The target is a SnoaL-like domain-containing protein from Actinomycetes. Its binding site combines one face of a helix with neighbouring strands and loops, and mixes hydrophobic side chains with charged ones.

Target sequence: MNHAHPTEHSAAAHAELRRRIDEAVDALRTKDLAALERLYTPDVVSFDIEPPLQHVGIAAKLANWARVFEVFDTVTYEVRDLTFTAGADVAFGHAFARLGGTRADGTATSGIWVRVSYGLRRIDGAWLIAHDQVSVPLDIRTGRGVVDLEP

Starting design, a 78-residue minibinder: RSLRDMDRDEQAEYFSENYGLDPDEFFGENGFLYEDFMYLFGILMRIFANDEDLDEEALERAIDSFYHDWRRKHLGDR

In silico complex, binder last:
């Protein structure tokens, strides 16, 4: 097995992983909690950009998304520079993402760019997200997140 | 003080001053509703207040519409 370079099998895994993230983006854009539930392991651990320190389990993860969905009439979600490294049954990846949307009053925003890291496991033939983390750089001197960087 | 620069305590004061929302008076034993409101408002501000193309008047309109949407959904038409 060659871990240093992609193979035809590895290219197929990367395509499947990209489709999984595309499904996540579509579920966010349609506010489809049932679709989101199917994308994660039941015991997912998620580190969001805001407190609390972590969300453990799919119920907590979905509750957090439900709160985000209450803010928006429509949701936009952009992913840039999505990259994976995949073995047979585990993978990790990273991207930049931007959550935005519109309100019924016509106000709209594209959001801020955040860093997203993913850990995935292949379970019963499907890649599921077992861990994700969302972050912006922290300016340690001021204690402020840096929200104006662009990929 | 700009709307974009409010911290959590300043946000609570803003709603107290502009909408009469005092967590101890309006929510009482329903502190969960106040915490839910302030959490949702924090999400709104993180996403909209960091958009430098959105002017302050548009941000004020978003805040006002958010408050009335939330009130209608969770408190009804009273």
């Amino acid at each position: 097995m060659n871990h240093a370079h992609p193979t035809e099998h590895s290219a197929a895994a990367h395509a499947e992983l990209r489709r999984r993230i595309d499904e996540a983006v579509d579920a966010l854009r349609t506010k489809d909690l049932a679709a989101l539930e199917r994308l994660y392991t039941p015991d997912v651990v998620s580190f969001d950009i805001e407190p609390p320190l972590q969300h453990v389990g799919i119920a907590a993860k979905l509750a957090n998304w439900a709160r985000v969905f209450e803010v928006f009439d429509t949701v936009t979600y952009e992913v840039r520079d999505l990259t994976f490294t995949a073995g047979a049954d585990v993978a990790f990846g990273h991207a930049f993402a931007r959550l935005g949307g519109t309100r019924a009053d016509g106000t709209a925003t594209s959001g801020i760019w955040v860093r997203v890291s993913y850990g995935l496991r292949r379970i019963d033939g499907a890649w599921l997200i077992a861990h994700d983390q969302v972050s912006v750089p922290l300016d340690i001197r001021t204690g402020r997140g840096v929200v104006d960087l662009e990929p | 003080r700009s709307l974009r620069d409010m911290d959590r305590d300043e946000q609570a004061e803003y709603f107290s001053e502009n909408y009469g929302l005092d967590p101890d008076e309006f929510f009482g034993e329903n502190g969960f509703l106040y915490e839910d409101f302030m959490y949702l408002f924090g999400i709104l501000m993180r996403i909209f207040a960091n958009d430098e193309d959105l002017d302050e008047e548009a941000l004020e309109r978003a805040i006002d519409s958010f408050y009335h949407d939330w009130r209608r959904k969770h408190l009804g038409d009273r």

The binder's second helix lies against target R67, V71 and F72, while the following loop and third helix meet the target between R103 and T109. All structures and effects described here come from comparing computed models, and none has been measured. Each variant is made from the best design so far, the incumbent, and judged against it.

The first variant is L21F/L40M. Binder L21 is a loop residue with no steady target contact, and L40, in helix 2, rests against target R67 and E70. The sequence containing both substitutions is predicted to bind more loosely than the starting design. It cannot be placed reliably on the target, so its contacts are unknown and neither substitution can be singled out.

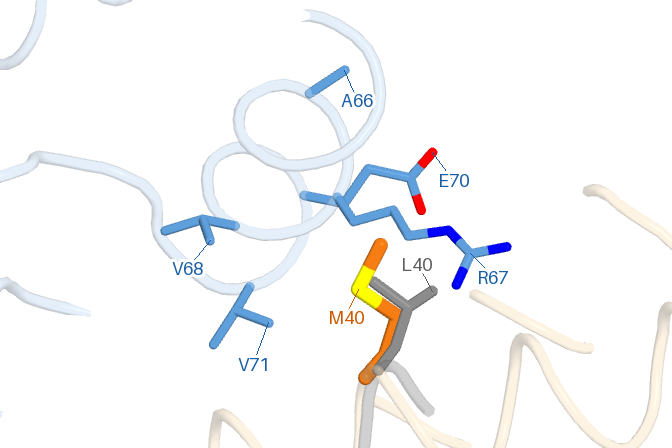
L40M overlaid on the incumbent's pose near target R67, E70 and V71, with the old side chain gray, the new one orange and target residues blue. Throughout, dashed lines are the polar contacts of just the one model drawn; the description keeps to bonds found in a majority of the models.

D36Y/D51E alters two binder aspartates: D36 in helix 2 forms a salt bridge with target R67, and loop residue D51 hydrogen-bonds to target T109. When binding is modelled, the variant binds less strongly than the incumbent. Its placement is uncertain, but tyrosine cannot supply the salt bridge, and the longer glutamate may overshoot the threonine.

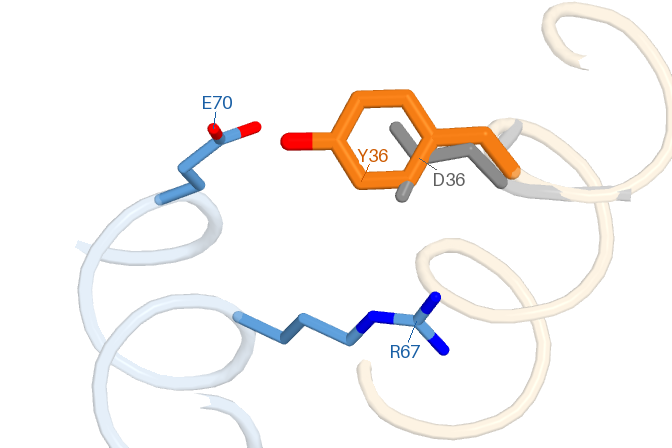
D36Y overlaid on the incumbent's pose, beside target R67 and E70.

L54I changes a binder loop leucine that touches target T107. Once it is made, the binder is expected to grip more loosely than the incumbent does. No dependable complex emerges to explain why. Moving the side chain's branch closer to the backbone may have an effect that depends on the surrounding sequence.

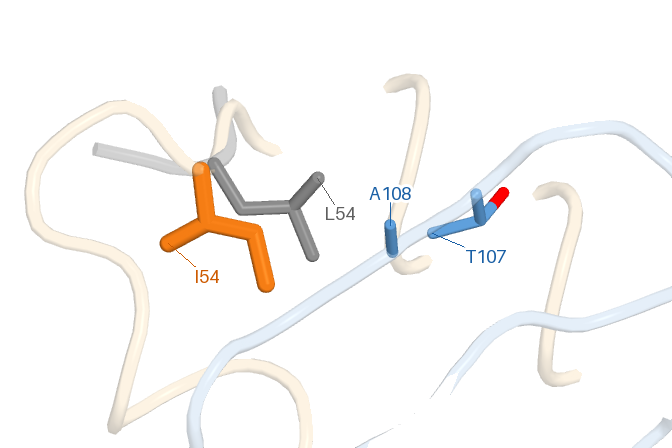
L54I overlaid on the incumbent's pose, beside target T107 and A108.

In L44Q/N50F, the binder's helix 2 loses a leucine that meets target V71, and its loop loses an asparagine lying against target I112 and V147. The predicted affinity trails that of the incumbent, and the new contacts are unresolved. A polar amide may be a poor partner for valine, or the phenyl ring may crowd the loop.

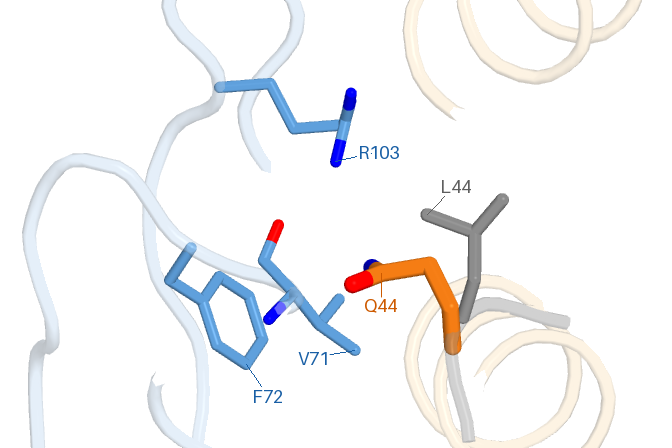
L44Q overlaid on the incumbent's pose, near target V71, F72 and R103.

I47V shortens a helix 2 residue of the binder that nestles against target F72 and L99. The substitution appears to impair modelled binding. The contacts of valine cannot be assigned with confidence, but with one carbon fewer it plausibly fills this hydrophobic patch less well.

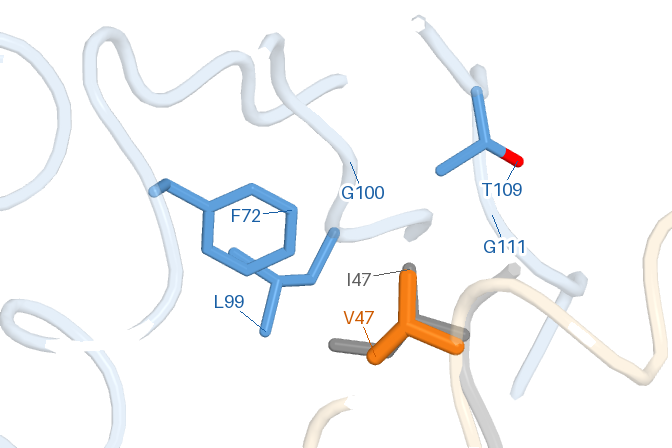
I47V with target F72, L99 and T109.

F48H/N50M pairs another change at binder N50, the neighbour of target I112 and V147, with one at F48, whose ring extends from helix 2 to target F72, R103, T107, A108 and T109. This sequence is predicted to bind more loosely than the incumbent and has no well-defined placement. The smaller, more polar histidine may replace phenylalanine poorly, although methionine could also contribute.

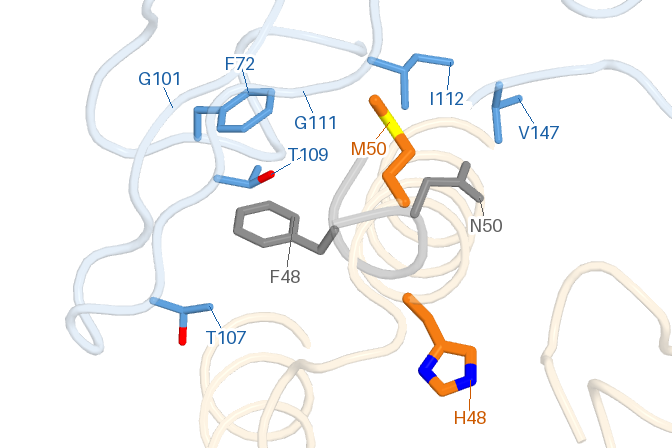
F48H/N50M overlaid on the incumbent's pose, near target F72, T109, I112 and V147.

S65D replaces a serine in the binder's helix 3 that hydrogen-bonds to target R103 and D105. Assessed computationally, the variant binds less strongly than the incumbent. Its geometry is uncertain. An aspartate might pair with the arginine, but repulsion from target D105 could outweigh that attraction.

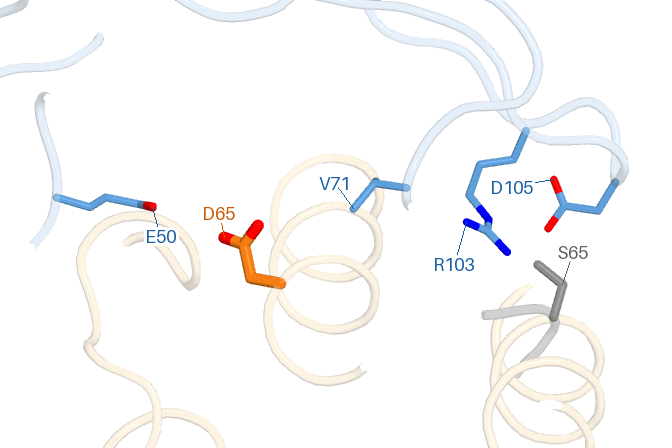
S65D overlaid on the incumbent's pose, near target R103 and D105.

I47S/F66L changes binder I47, the partner of target F72 and L99, and F66, a helix 3 residue that only grazes target R103. With these substitutions, the expected grip is looser than the incumbent's. No reliable contacts can be read. A small polar serine would fit the idea that position 47 needs hydrophobic bulk, but its effect is not separated from that of F66L.

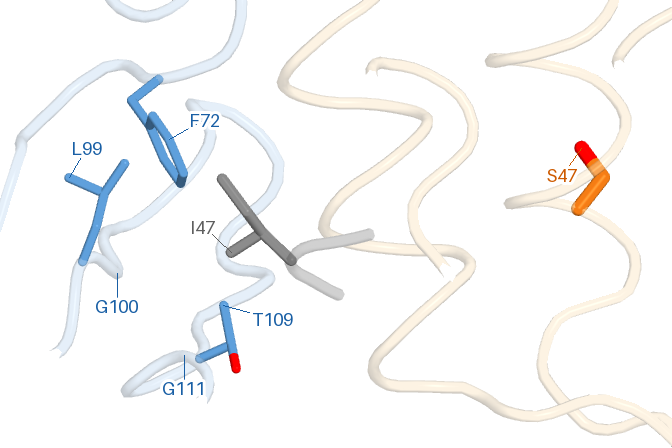
I47S overlaid on the incumbent's pose, near target F72 and L99.

F48T removes the binder ring that spans target F72, R103 and T107 through T109. The computed affinity falls below that of the incumbent. Although the complex is poorly defined, the loss here belongs to position 48 alone. Threonine is probably too short to cover the same surface.

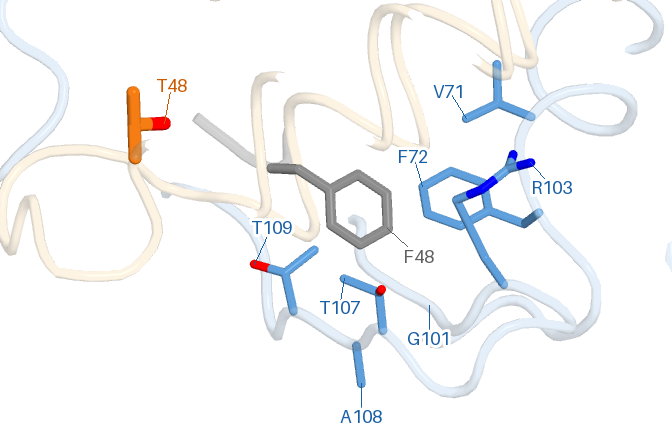
F48T overlaid on the incumbent's pose, near target F72, R103 and T109.

F48T/A62Y combines that substitution with a change at binder A62, which touches target T107 from helix 3. The pair appears to weaken predicted binding relative to the incumbent, and the placement remains unsettled. An aromatic ring added nearby does not seem to make up for the one removed.

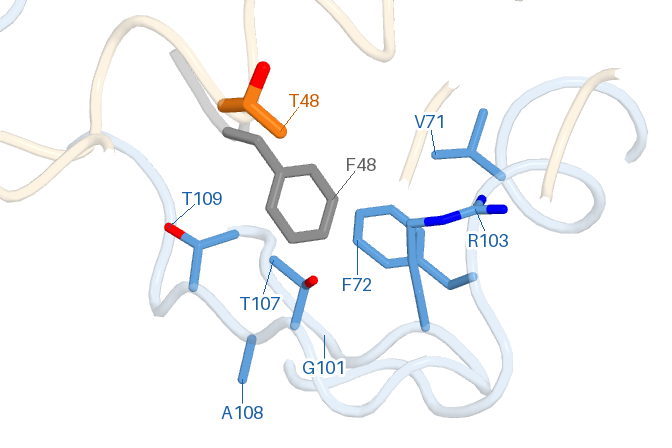
F48T from the double variant, overlaid on the incumbent's pose near target F72, R103 and T107.

F66S alters only the binder phenylalanine that brushes target R103. The resulting sequence is predicted to bind more loosely than the incumbent, with no trustworthy arrangement on the target. So marginal a contact hardly explains the loss, and the ring may instead help hold the binder's helices together.

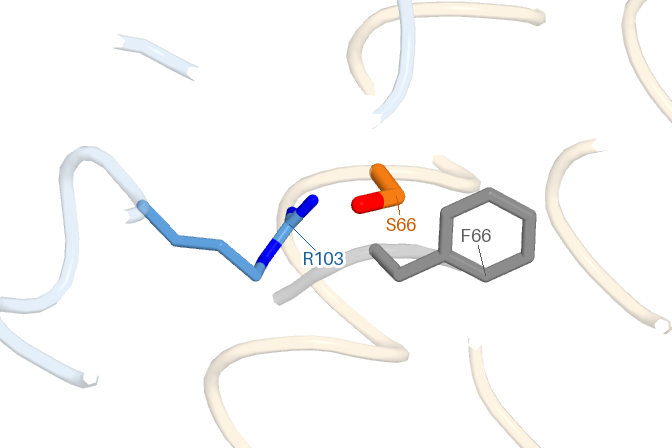
F66S overlaid on the incumbent's pose, beside target R103.

D51Y replaces the binder loop aspartate that lies against target T109 and hydrogen-bonds to it. In the model, this variant binds less strongly than the incumbent. Where tyrosine settles is unclear, but its bulky ring is unlikely to reproduce the hydrogen bond of a short carboxylate.

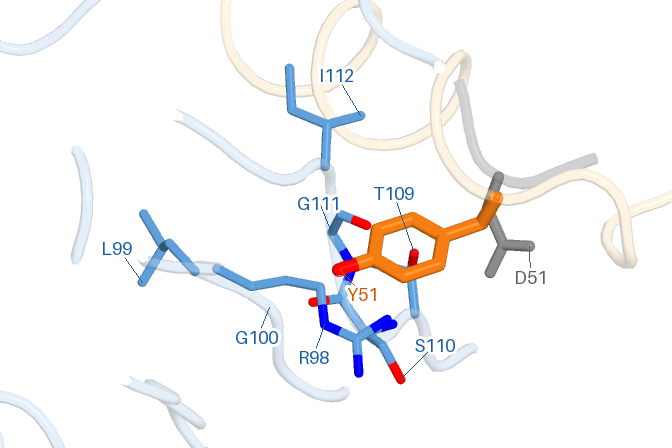
D51Y overlaid on the incumbent's pose, near target T109, S110 and G111.

L54D puts a charge where the binder's loop leucine meets target T107. Once it is made, the binder is expected to hold the target more loosely than the incumbent does. The new contacts are undetermined, though losing nonpolar surface could loosen the loop's fit against the threonine.

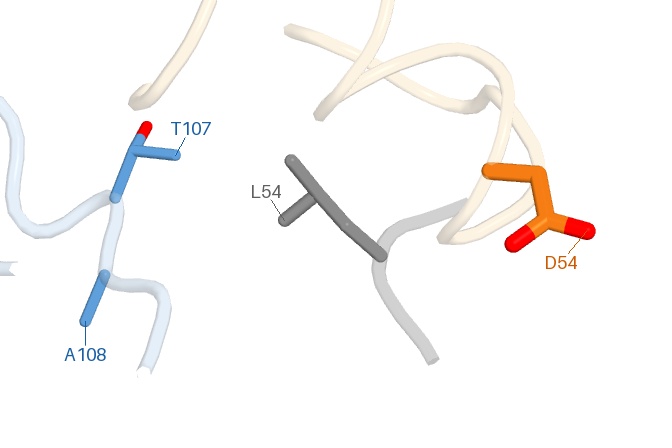
L54D overlaid on the incumbent's pose, beside target T107 and A108.

R46N/F48S changes two residues of the binder's helix 2. R46 lies along target I49 and forms a salt bridge with target E50, while F48 covers the patch around target F72. The predicted affinity trails the incumbent's, and no clear binding geometry results. Serine continues the pattern of losses whenever F48 is replaced, so little can be concluded about R46N.

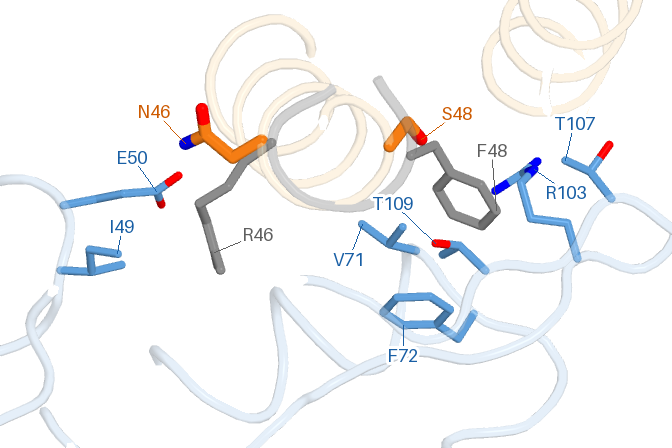
R46N/F48S overlaid on the incumbent's pose, near target I49, E50, F72 and R103.

L40Y introduces an aromatic ring where the binder's leucine meets target R67 and E70. It appears to impair computed binding. The variant cannot be positioned with confidence, but a broad, rigid ring may fit poorly between the binder and target helices.

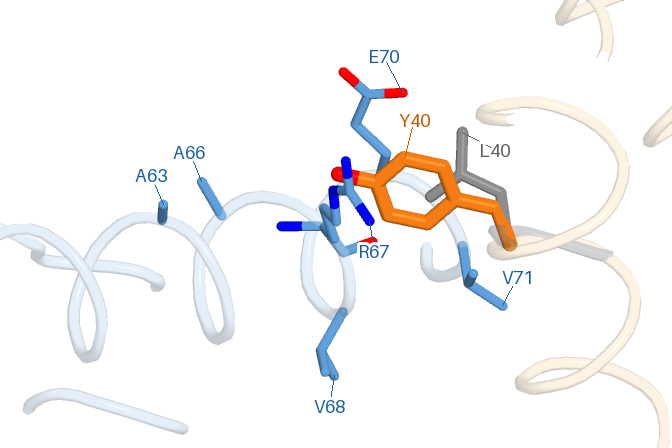
L40Y overlaid on the incumbent's pose, near target R67, E70 and V71.

L40M/L54I brings together two substitutions already seen, at the binder leucines that touch target R67 and E70 and target T107, respectively. The sequence containing both is predicted to bind more tightly, and it replaces the starting design as incumbent.

M40 and I54 keep the partners of the leucines. Elsewhere, binder L44 reaches target R103 and binder H74 gains packing and a hydrogen bond with target E70, while binder S65 loses its hydrogen bond to target D105. Flexible methionine may let the helices settle in a way that tyrosine does not. Since L54I alone was unfavourable, L40M evidently helps when I54 is present. Whether it would help alone is unknown, because its earlier appearance included L21F.

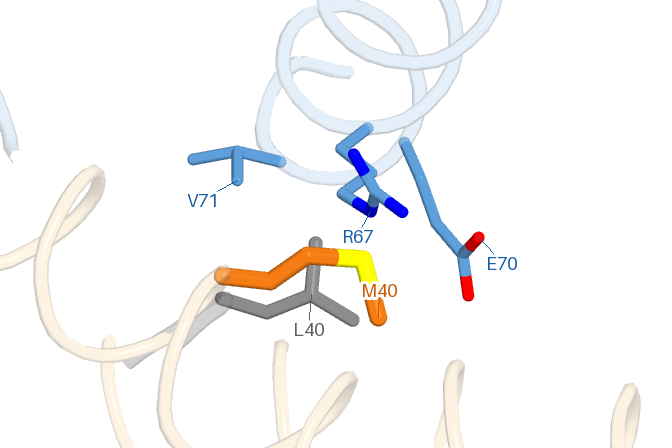
L40M with target R67, E70 and V71.

R46L is made on this new background, where the binder's arginine contacts target I49, E50 and I112 and forms a salt bridge with the glutamate. When binding is modelled, the variant binds more strongly than the incumbent, and it is carried forward.

Leucine keeps target I49 and I112 but gives up E50, and binder I47 loses contact with target L99. A compact hydrophobic side chain probably suits the two isoleucines better. A salt bridge can be worth less than it looks, because both charges must shed some water to form it.

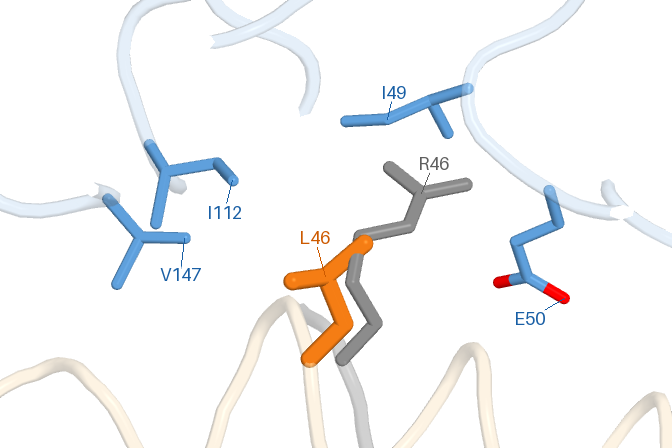
R46L with target I49, E50, I112 and V147.

L33T changes a residue in the binder's helix 2 that has no lasting contact with the target. Once it is made, the predicted grip is far looser than the incumbent's, and the substitution is discarded. No reliable complex is obtained, and interface contacts offer no explanation. Threonine is more polar than leucine and less favourable in a helix, so it may undermine the fold that presents the binding face.

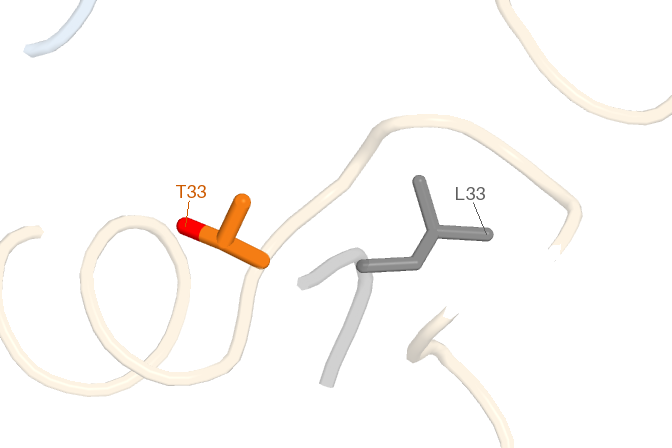
L33T, with no target residue close enough to be drawn.

A49G removes a methyl group at the end of the binder's helix 2, also at a position without steady target contact. The predicted affinity exceeds that of the incumbent, and the substitution is kept. Glycine makes no steady contact either, but neighbouring binder F48 now reaches target G101. Extra backbone freedom where the helix turns into the loop may let the ring seat more closely.

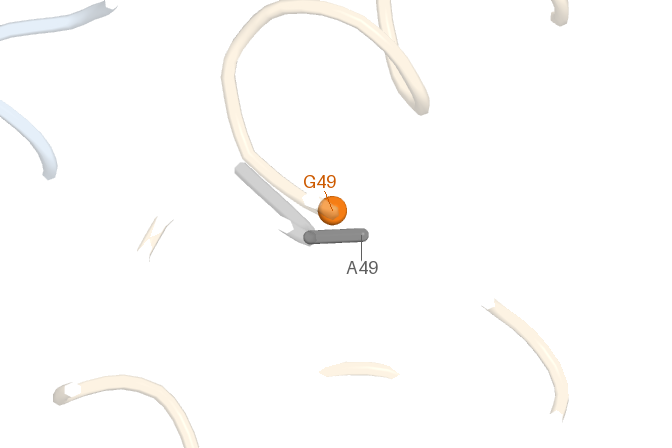
A49G, with no target residue close enough to be drawn.

The best design overall carries L40M/R46L/A49G/I54 in place of the starting residues, that is, the substitutions L40M/R46L/A49G/L54I. It is predicted to bind far better than the starting design, and its interface is modelled with confidence.

Final sequence: RSLRDMDRDEQAEYFSENYGLDPDEFFGENGFLYEDFMYMFGILMLIFGNDEDIDEEALERAIDSFYHDWRRKHLGDR

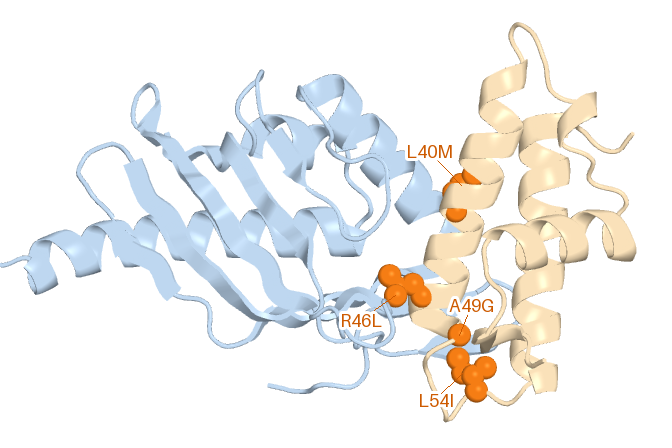
The whole final complex, with the target pale blue, the binder pale orange and the side chains that differ from the start shown as orange spheres.

For this target, the predictions favour a hydrophobic face on binder helix 2. At its centre, F48 lies against target F72 and the strands around G101 and T109, with I47 also on target F72, and I43 and L44 on target V71. Flexible methionine at binder position 40, in company with I54, suits target R67, E70 and V71. Leucine at binder position 46 suits target I49 and I112, and glycine is favoured at 49, where the helix ends.

Polar contacts surround this face in the final model, although most are not tested individually. Binder D36 and D69 pair with target R67 and R103, and binder R8 and K73 with target E50 and E70. Hydrogen bonds join binder Y39 to target D48 and N64, binder D51 to target T109, binder S65 to target R103, and binder H74 to target E70.

The predictions argue against shrinking binder I47 or F48, placing tyrosine at 40 or 51, or introducing aspartate at 54 or 65. They also favour keeping hydrophobic bulk at binder F66 and especially L33, which make little or no contact with the target but probably support the helices that do.